# Designing a minibinder against a FliN-like protein

The starting design is a 65-residue minibinder that lays two helices and an N-terminal loop against its target, the flagellar motor switch protein FliN-like C-terminal domain-containing protein from a Poribacteria bacterium. Every structure and outcome here is computed, not measured.

Target sequence: MEENVVNEDIADDGAAAAEQANMDILLDVPLVVHVQVGQTRMPLREVLKLGPGSILRLNKNEGDGVELYINGRLIANGQIIQTPEGNIGVEVTSIVTRAERLRSVT

Starting design: SVYIPEENQRAFARLRSIFYDLVRQGSYDLAKELLEIMEEFFGAAPEFRREIERLYRELEEEINQ

Structure prediction before any mutation:
């Protein structure tokens, strides 16, 4: 009687531990996020003229925001920001995609 | 055509491996949730979409015996 209860508790703990380990590995898989600040269309003759100092006019104003993509799918909108250290970053302003949350939370 | 960075291609392979681990462990609900995440972030690329569809069929077979 006692051994059966202990074995079931150990087996339950082992299955839960394995599931949590897989969840942690899954959640830590890195993905590259692409930030698109804008785009423009240009005839080939103008592309061949590009050089240092060229200015390309985009279809956006400085405050219009940027789009965040993973693998060609729009996932969020954002704004370019400056960190206190002078680096650039993106503040997410809205989420476009919604994946169902895994059971790693409680 | 959809550009998929090499790192994200490697991420797909890792997620697929985790999917098989979940199936072996009988964690079918999590395996399905993982496939939904994979479809959301990789499904725009046809080759990955086809692979994800295959994985859905394998999961369904495993659940139904």
């Amino acid at each position: 009687m006692e051994e059966n209860v202990v074995n079931e508790d150990i087996a339950d703990d082992g299955a839960a531990a394995a599931e949590q380990a897989n969840m942690d590995i899954l959640l830590d898989v890195p993905l590259v996020v692409h930030v698109q600040v804008g785009q423009t269309r240009m005839p080939l003759r103008e592309v061949l003229k590009l050089g240092p100092g060229s200015i390309l006019r985009l279809n956006k104003n400085e405050g219009d925001g940027v789009e965040l993509y993973i693998n060609g799918r729009l996932i969020a909108n954002g704004q370019i920001i400056q960190t206190p250290e002078g680096n650039i970053g993106v503040e997410v302003t809205s989420i476009v995609t919604r994946a169902e949350r895994l059971r790693s939370v409680t | 055509s959809v550009y998929i960075p090499e790192e994200n291609q490697r991420a797909f392979a890792r997620l697929r491996s985790i999917f098989y681990d979940l199936v072996r462990q009988g964690s079918y609900d999590l395996a399905k949730e993982l496939l939904e995440i994979m479809e959301e972030f990789f499904g725009a690329a046809p080759e990955f979409r086809r692979e994800i569809e295959r994985l859905y069929r394998e999961l369904e077979e495993e659940i139904n015996q």

The binder's opening loop and N8 sit against target V32 and N71. Helix 1 continues past target V29, L26, I25 and N22. Helix 2 runs from target E19 and M23, past L102, to I70, R73 and I75. Mutations always refer to the binder.

## Round 1

Problem: Binder A44, in the loop after helix 2, only grazes target N71 and R73. What would you expect from A44L?

Solution: Expect stronger binding, probably. L44 packs against target R73, presumably because leucine reaches the arginine's hydrocarbon stem better than alanine can. A44L is carried forward.

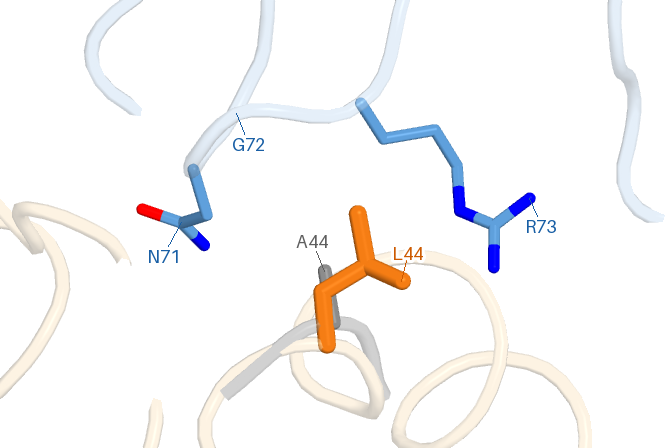
A44L beside target N71, G72 and R73, with the old side chain gray, the new one orange and target residues blue. In every panel, a dashed line is a polar contact in that particular model; only those that persist from model to model count as bonds in the text.

## Round 2

Problem: Binder Y3, in the opening loop, rests on target H34, while binder E36 in helix 2 has no steady partner. Predict the effect of Y3R+E36R on complex formation.

Solution: Complex formation is predicted to be strongly disfavoured, and no reliable pose emerges. Losing an aromatic contact or adding positive charge could be responsible. Both mutations are dropped.

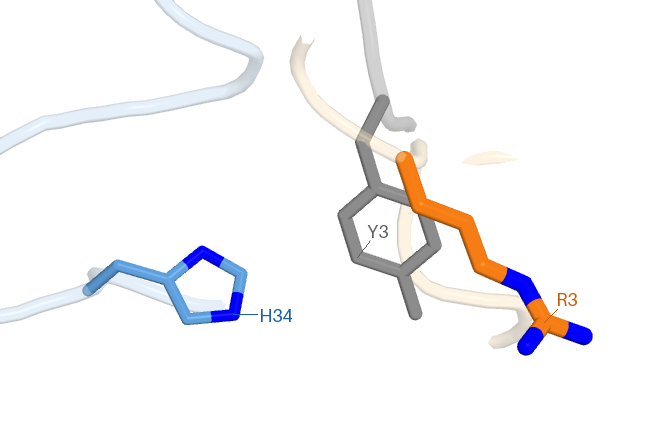
Y3R beside target H34.

## Round 3

Problem: Binder E7 touches target V32, binder I18 meets target I25 and L26, and binder L30 lies on target E19 and M23. Is E7R+I18V+L30M beneficial, detrimental or neutral?

Solution: Detrimental, by prediction, so it is set aside. R7 and M30 keep the same partners, but V18 loses target L26. The shorter valine may cover this hydrophobic patch less well, although its effect is not isolated.

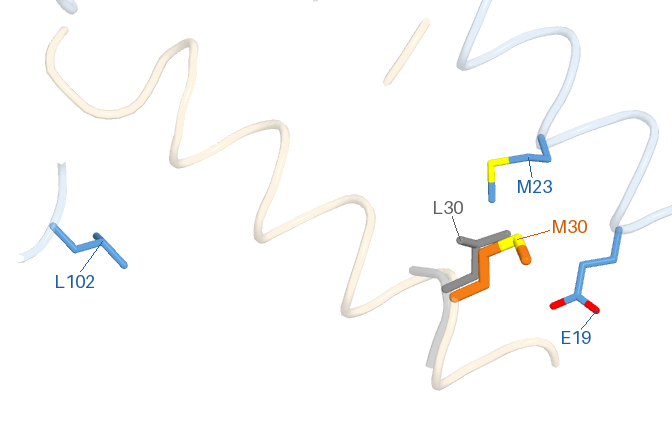
L30M with target E19, M23 and L102.

## Round 4

Problem: Binder E7 touches target V32. Binder E40, in helix 2, hydrogen-bonds to target T97, to the backbone of R98 and A99, and through its own backbone to R73. What, if anything, should E7I+E40Q do to binding?

Solution: Weaken it greatly, the prediction says. The variant cannot be placed reliably and is discarded. An amide may accept those hydrogen bonds less well than a carboxylate, but E7I could also be the cause.

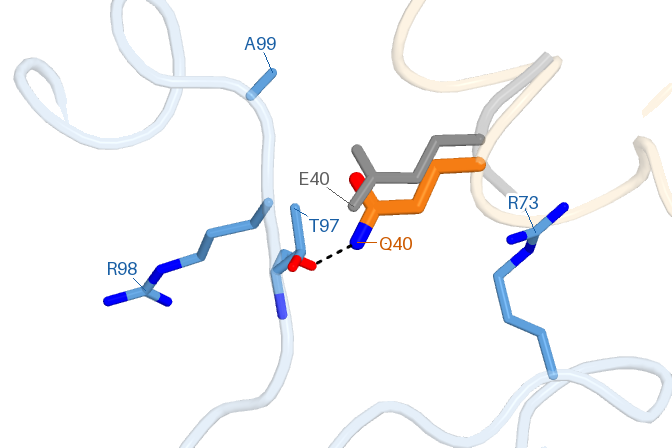
E40Q with target R73, T97, R98 and A99.

## Round 5

Problem: Binder I4, in the opening loop, leans on target N71, and binder E36 has no lasting contact. Is I4F+E36D a stronger binder?

Solution: No, it is predicted to be far weaker and is not kept. Its pose is uncertain. A phenyl ring might crowd the loop, or aspartate might destabilize helix 2.

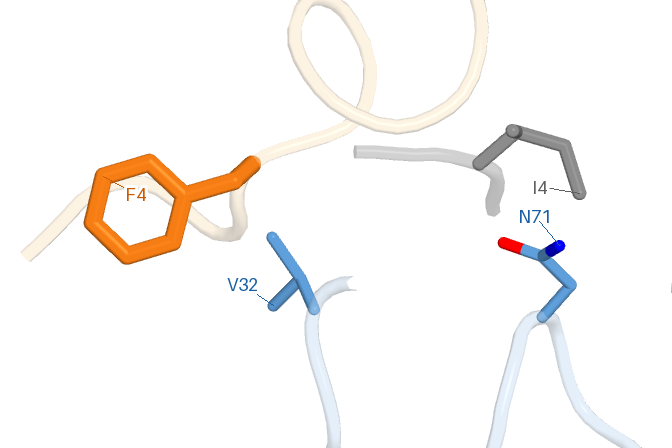
I4F, laid onto the earlier design's pose, with target V32 and N71.

## Round 6

Problem: Binder Q25 hydrogen-bonds to target N22, binder S27 brushes target E19, and binder E40 bonds to target R73 and T97 through A99. Imagine the best design so far with Q25M+S27A+E40S. How would its affinity compare?

Solution: Predicted affinity is lower, so the set is dropped. M25 and A27 make no steady contacts. S40 keeps the backbone bond to target R73 and meets R98, R101 and L102, hydrogen-bonding to R101. The pose shifts: binder E39 and F41 gain contacts, while binder I18, L22 and E33 lose some. Changing polar anchors at both ends may let the binder slide.

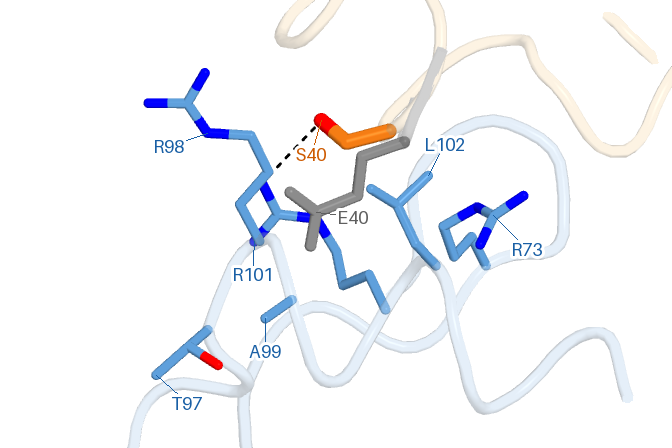
E40S with target R73, T97, R98, A99, R101 and L102.

## Round 7

Problem: Binder R14 lies against target V29, binder Q25 bonds to target N22, and binder L44 rests on target R73. What would you expect from R14T+Q25E+L44P?

Solution: Expect much weaker binding. No dependable pose is found, and the set is rejected. Proline may distort the loop, or the new glutamate may repel target E19, but the effects cannot be separated here.

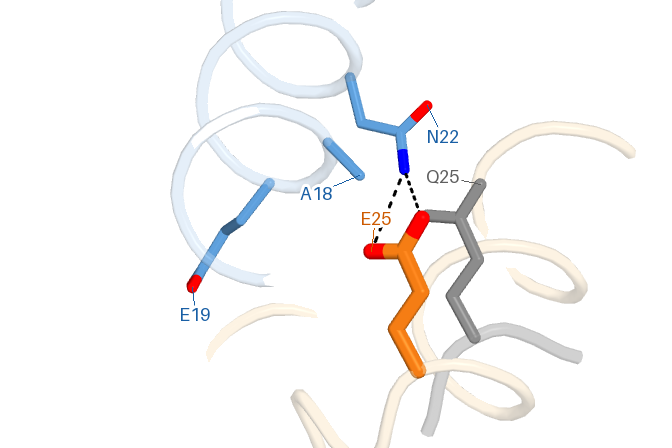
Q25E with target A18, E19 and N22.

## Round 8

Problem: Binder N8 nestles among target L31, V32 and N71, hydrogen-bonding to N71 and the V32 backbone. Binder E33 touches target R101 and L102 and bonds to the latter's backbone. Predict how N8H+E33Q affects complex formation.

Solution: It is predicted to be heavily disfavoured, with no settled pose, and neither mutation stays. Histidine plausibly cannot reproduce asparagine's bridge between two target segments, though E33Q may contribute.

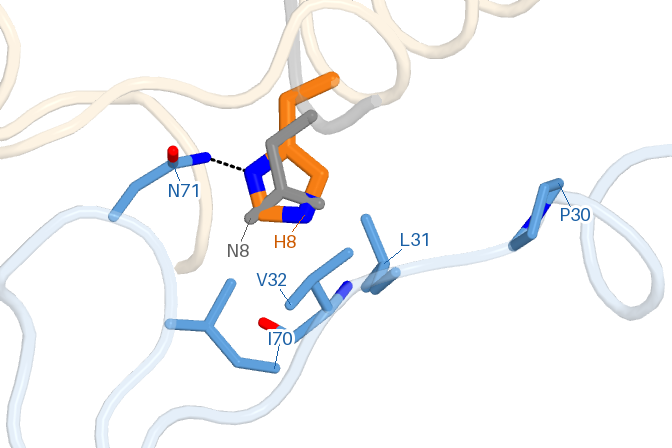
N8H with target L31, V32 and N71.

## Round 9

Problem: Binder P5, just before helix 1, sits on target V32 and H34. Choose a label for P5Q: beneficial, detrimental or neutral.

Solution: Severely detrimental in the prediction, so proline stays. This mutation alone leaves the binder without a clear position. Proline probably both stiffens the loop and offers the target strand a compact nonpolar surface.

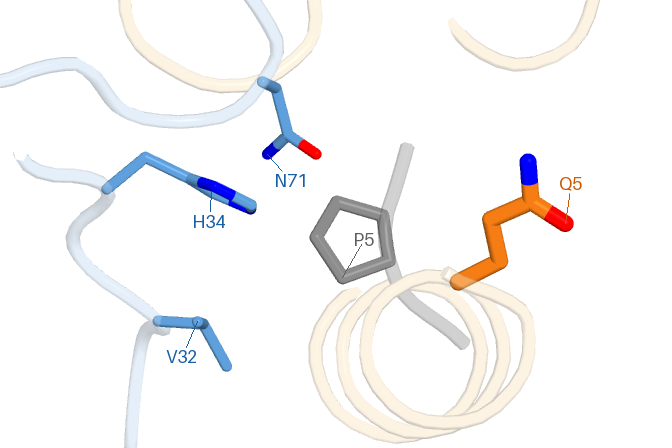
P5Q with target V32, H34 and N71.

## Round 10

Problem: In helix 1, binder A11 skims target V29, P30 and L31, while binder L22 and Q25 meet target N22. What would you expect A11V+L22Y+Q25T to do to binding?

Solution: It is expected to weaken it sharply. No convincing pose remains, and the set is dropped. Valine or tyrosine may be too bulky here, and two new β-branched residues could strain the helix.

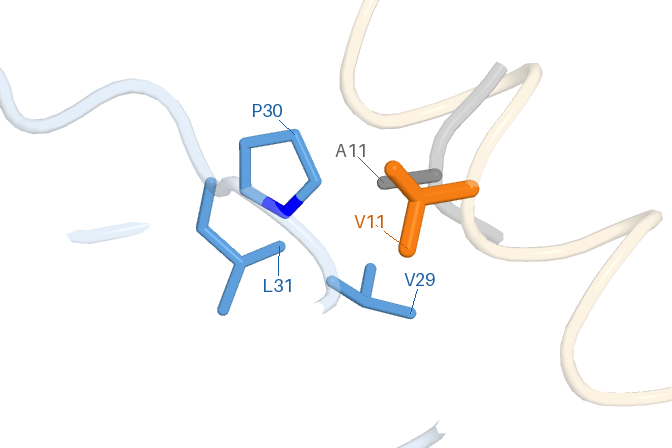
A11V with target V29, P30 and L31.

## Round 11

Problem: Binder F41, in helix 2, contacts target I70 and I75, and its backbone bonds to target N71. Is the F41L variant a stronger binder?

Solution: No, it is predicted to bind about as well and is not adopted. L41 keeps target I70 and the backbone bond but loses I75. Binder E40 trades its bond to target A99 for a salt bridge with R73. The aromatic ring appears dispensable.

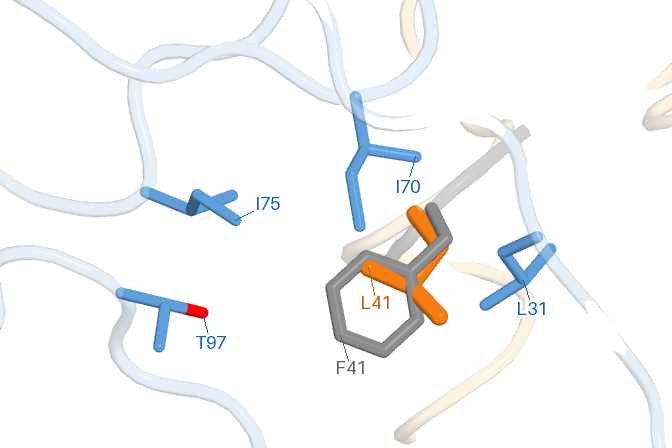
F41L with target L31, I70, I75 and T97.

## Round 12

Problem: Binder E7 touches target V32, binder L30 covers target E19 and M23, and binder F42 meets target L31 and N71. How would affinity with E7I+L30S+F42Y compare with that of the best design so far?

Solution: Computed affinity is far lower, the pose is unresolved, and the set is discarded. Serine may give up useful packing, or tyrosine's hydroxyl may fit poorly. E7I, shared with round 4, is also a suspect.

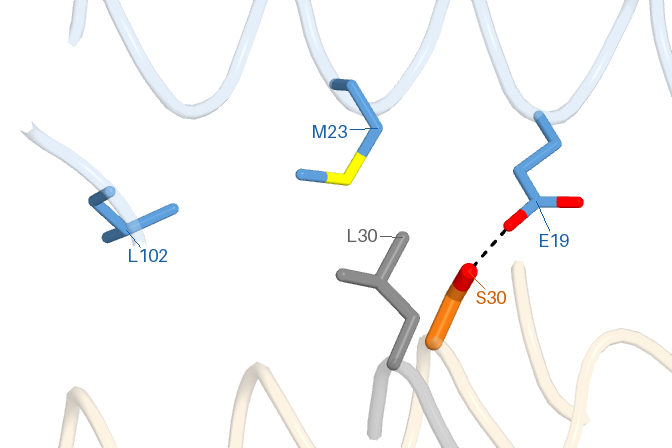
L30S with target E19, M23 and L102.

## Round 13

Problem: Binder I4 touches target N71, binder L15 rests on target V29, and binder E33 meets target R101 and L102. What would you expect from I4L+L15A+E33R?

Solution: Expect far weaker binding. The variant has no trustworthy pose and is left behind. Alanine may remove hydrophobic support from helix 1, or leucine may fit the opening loop poorly, but no single cause is established.

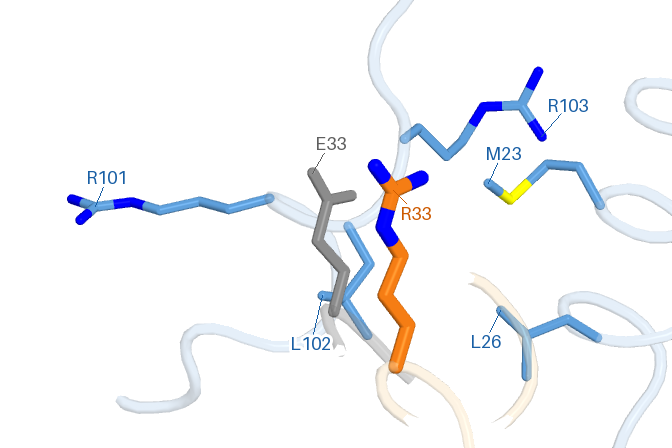
E33R with target M23, L26, R101, L102 and R103.

## Round 14

Problem: Binder R14 contacts target V29, binder L22 contacts target N22, and binder E33 engages target R101 and L102. Predict the effect of R14D+L22V+E33K on complex formation.

Solution: It is predicted to be about unaffected, so the best design so far stands. V22 still touches target N22, D14 hardly reaches target V29, and K33 has no steady partner. Binder I37 loses target L102, and binder E40 loses its bond to target A99. The contacts do not explain why these losses cost so little.

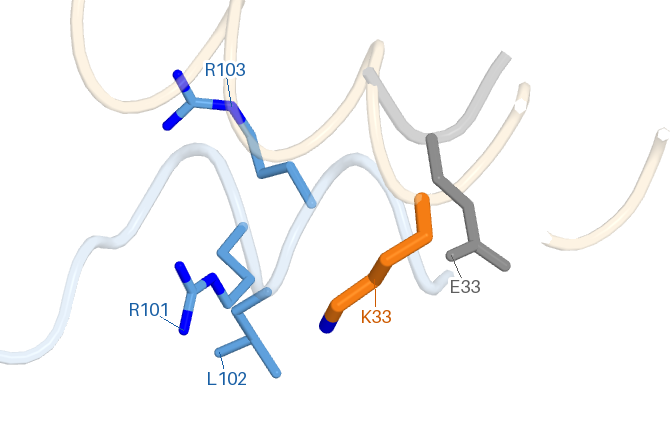
E33K with target R101, L102 and R103.

## Round 15

Problem: Along helix 1, binder R14 touches target V29, while binder D21 grazes target N22 and binder Q25 hydrogen-bonds to it. Is R14T+D21N+Q25I beneficial, detrimental or neutral?

Solution: Beneficial, as modelled, and all three are carried forward. T14 keeps target V29, N21 takes over the bond to target N22, and binder I25 packs against target A18 and E19. Adding nonpolar contact while preserving the hydrogen bond may explain the gain, though no mutation earns the credit alone.

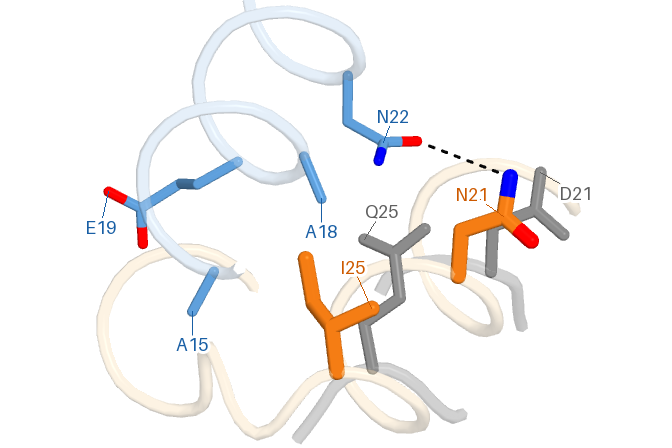
Q25I and D21N with target A15, A18, E19 and N22.

## Round 16

Problem: Binder E40 now has a backbone bond to target R73 and a salt bridge with R101. Binder F41 touches target I70, I75 and R101, and its backbone bonds to N71. What should E40W+F41L do to binding strength?

Solution: Strengthen it, according to the prediction, and both are kept. W40 spreads over target R73, I75, T97, R98 and A99 and hydrogen-bonds to T97. L41 meets target L31 and I70. Both backbone bonds survive, although binder L22 loses target N22 and binder F42 loses target L31. Since F41L alone was neutral earlier, tryptophan's broad ring probably drives the gain, perhaps with leucine making room.

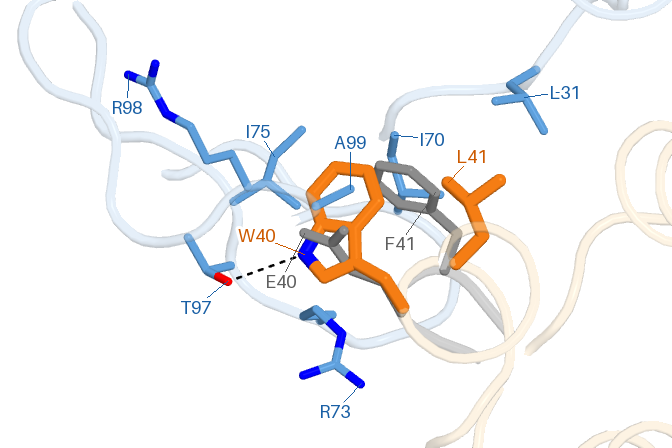
E40W+F41L with target L31, I70, R73, I75, T97, R98 and A99.

## Round 17

Problem: Binder N8 still touches target L31 and hydrogen-bonds to target N71 and the V32 backbone. Is the N8L variant a stronger binder?

Solution: No, it is predicted to be much weaker, with no credible pose, so asparagine stays. Leucine is similar in size, but its side chain cannot hydrogen-bond. Together with round 8, this suggests the site needs the amide's particular geometry.

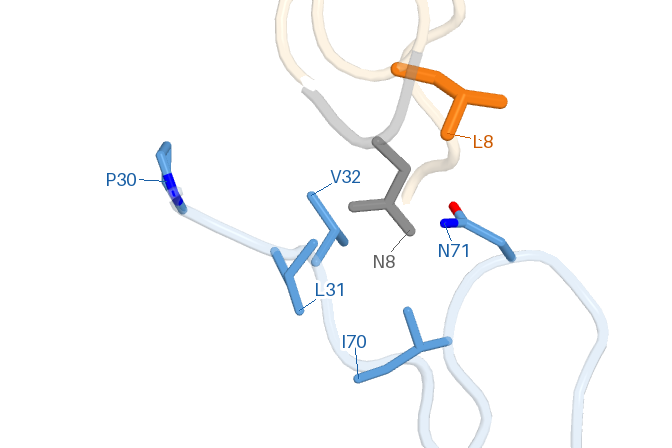
N8L with target L31, V32 and N71.

## Round 18

Problem: Binder L30 lies on target E19, M23 and R103, while binder Y56 in helix 3 has no steady target contact. Imagine the best design so far with L30K+Y56R. How would its affinity compare?

Solution: Predicted affinity is comparable, and the pair is not adopted. K30 keeps target E19 and M23 but loses R103, and R56 finds no partner. Binder L22 gains target M23, and binder E33 bonds to target S104. Lysine's hydrocarbon stem may stand in for leucine.

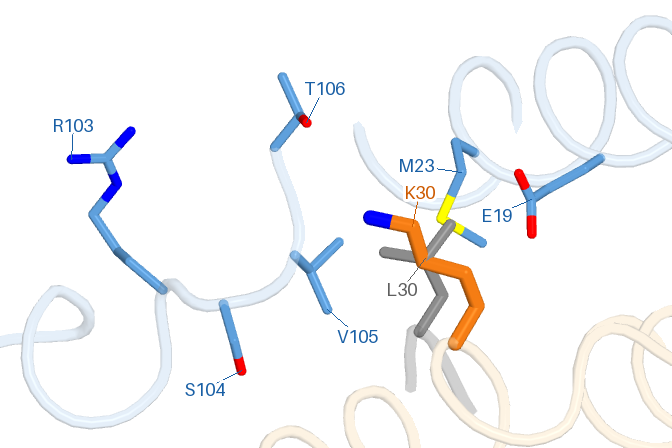
L30K with target E19, M23, R103 and S104.

## What this target wants from a binder

The best design overall carries R14T+D21N+Q25I+E40W+F41L+A44L. It is predicted to bind far better than the start, with a confidently modelled interface.

Final design: SVYIPEENQRAFATLRSIFYNLVRIGSYDLAKELLEIMEWLFGLAPEFRREIERLYRELEEEINQ

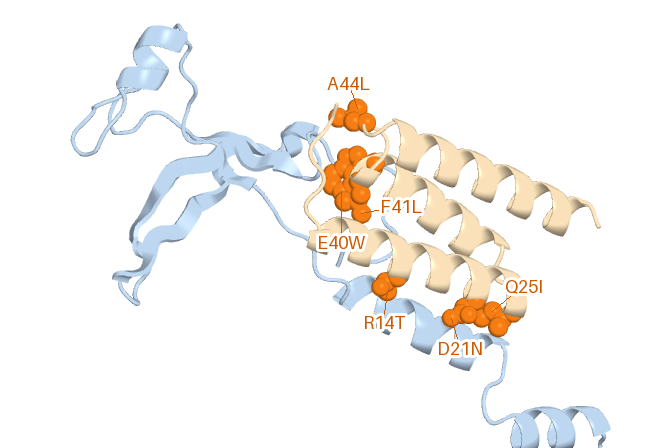
The final complex, with the target pale blue, the binder pale orange and side chains that differ from the start as orange spheres.

Around target V32, H34 and N71, the predictions favor a rigid proline at binder position 5 and a hydrogen-bonding asparagine at 8, with I4 alongside. Near target I70, R73, I75 and T97 through A99, they favor a broad aromatic at binder position 40, a hydrophobic residue at 41, where leucine suffices, and leucine at 44.

Along target A18 through L26, they favor isoleucines at binder positions 18 and 25, an amide at 21 to bond with target N22, and a side chain with a substantial hydrocarbon portion at 30. These preferences come from combined mutations and are less certain.

The predictions argue most clearly against replacing binder P5 or N8. Shrinking binder L15, I18 or L30, enlarging A11, or placing isoleucine at 7 or proline at 44 also deserves caution, though each was tried only alongside other mutations.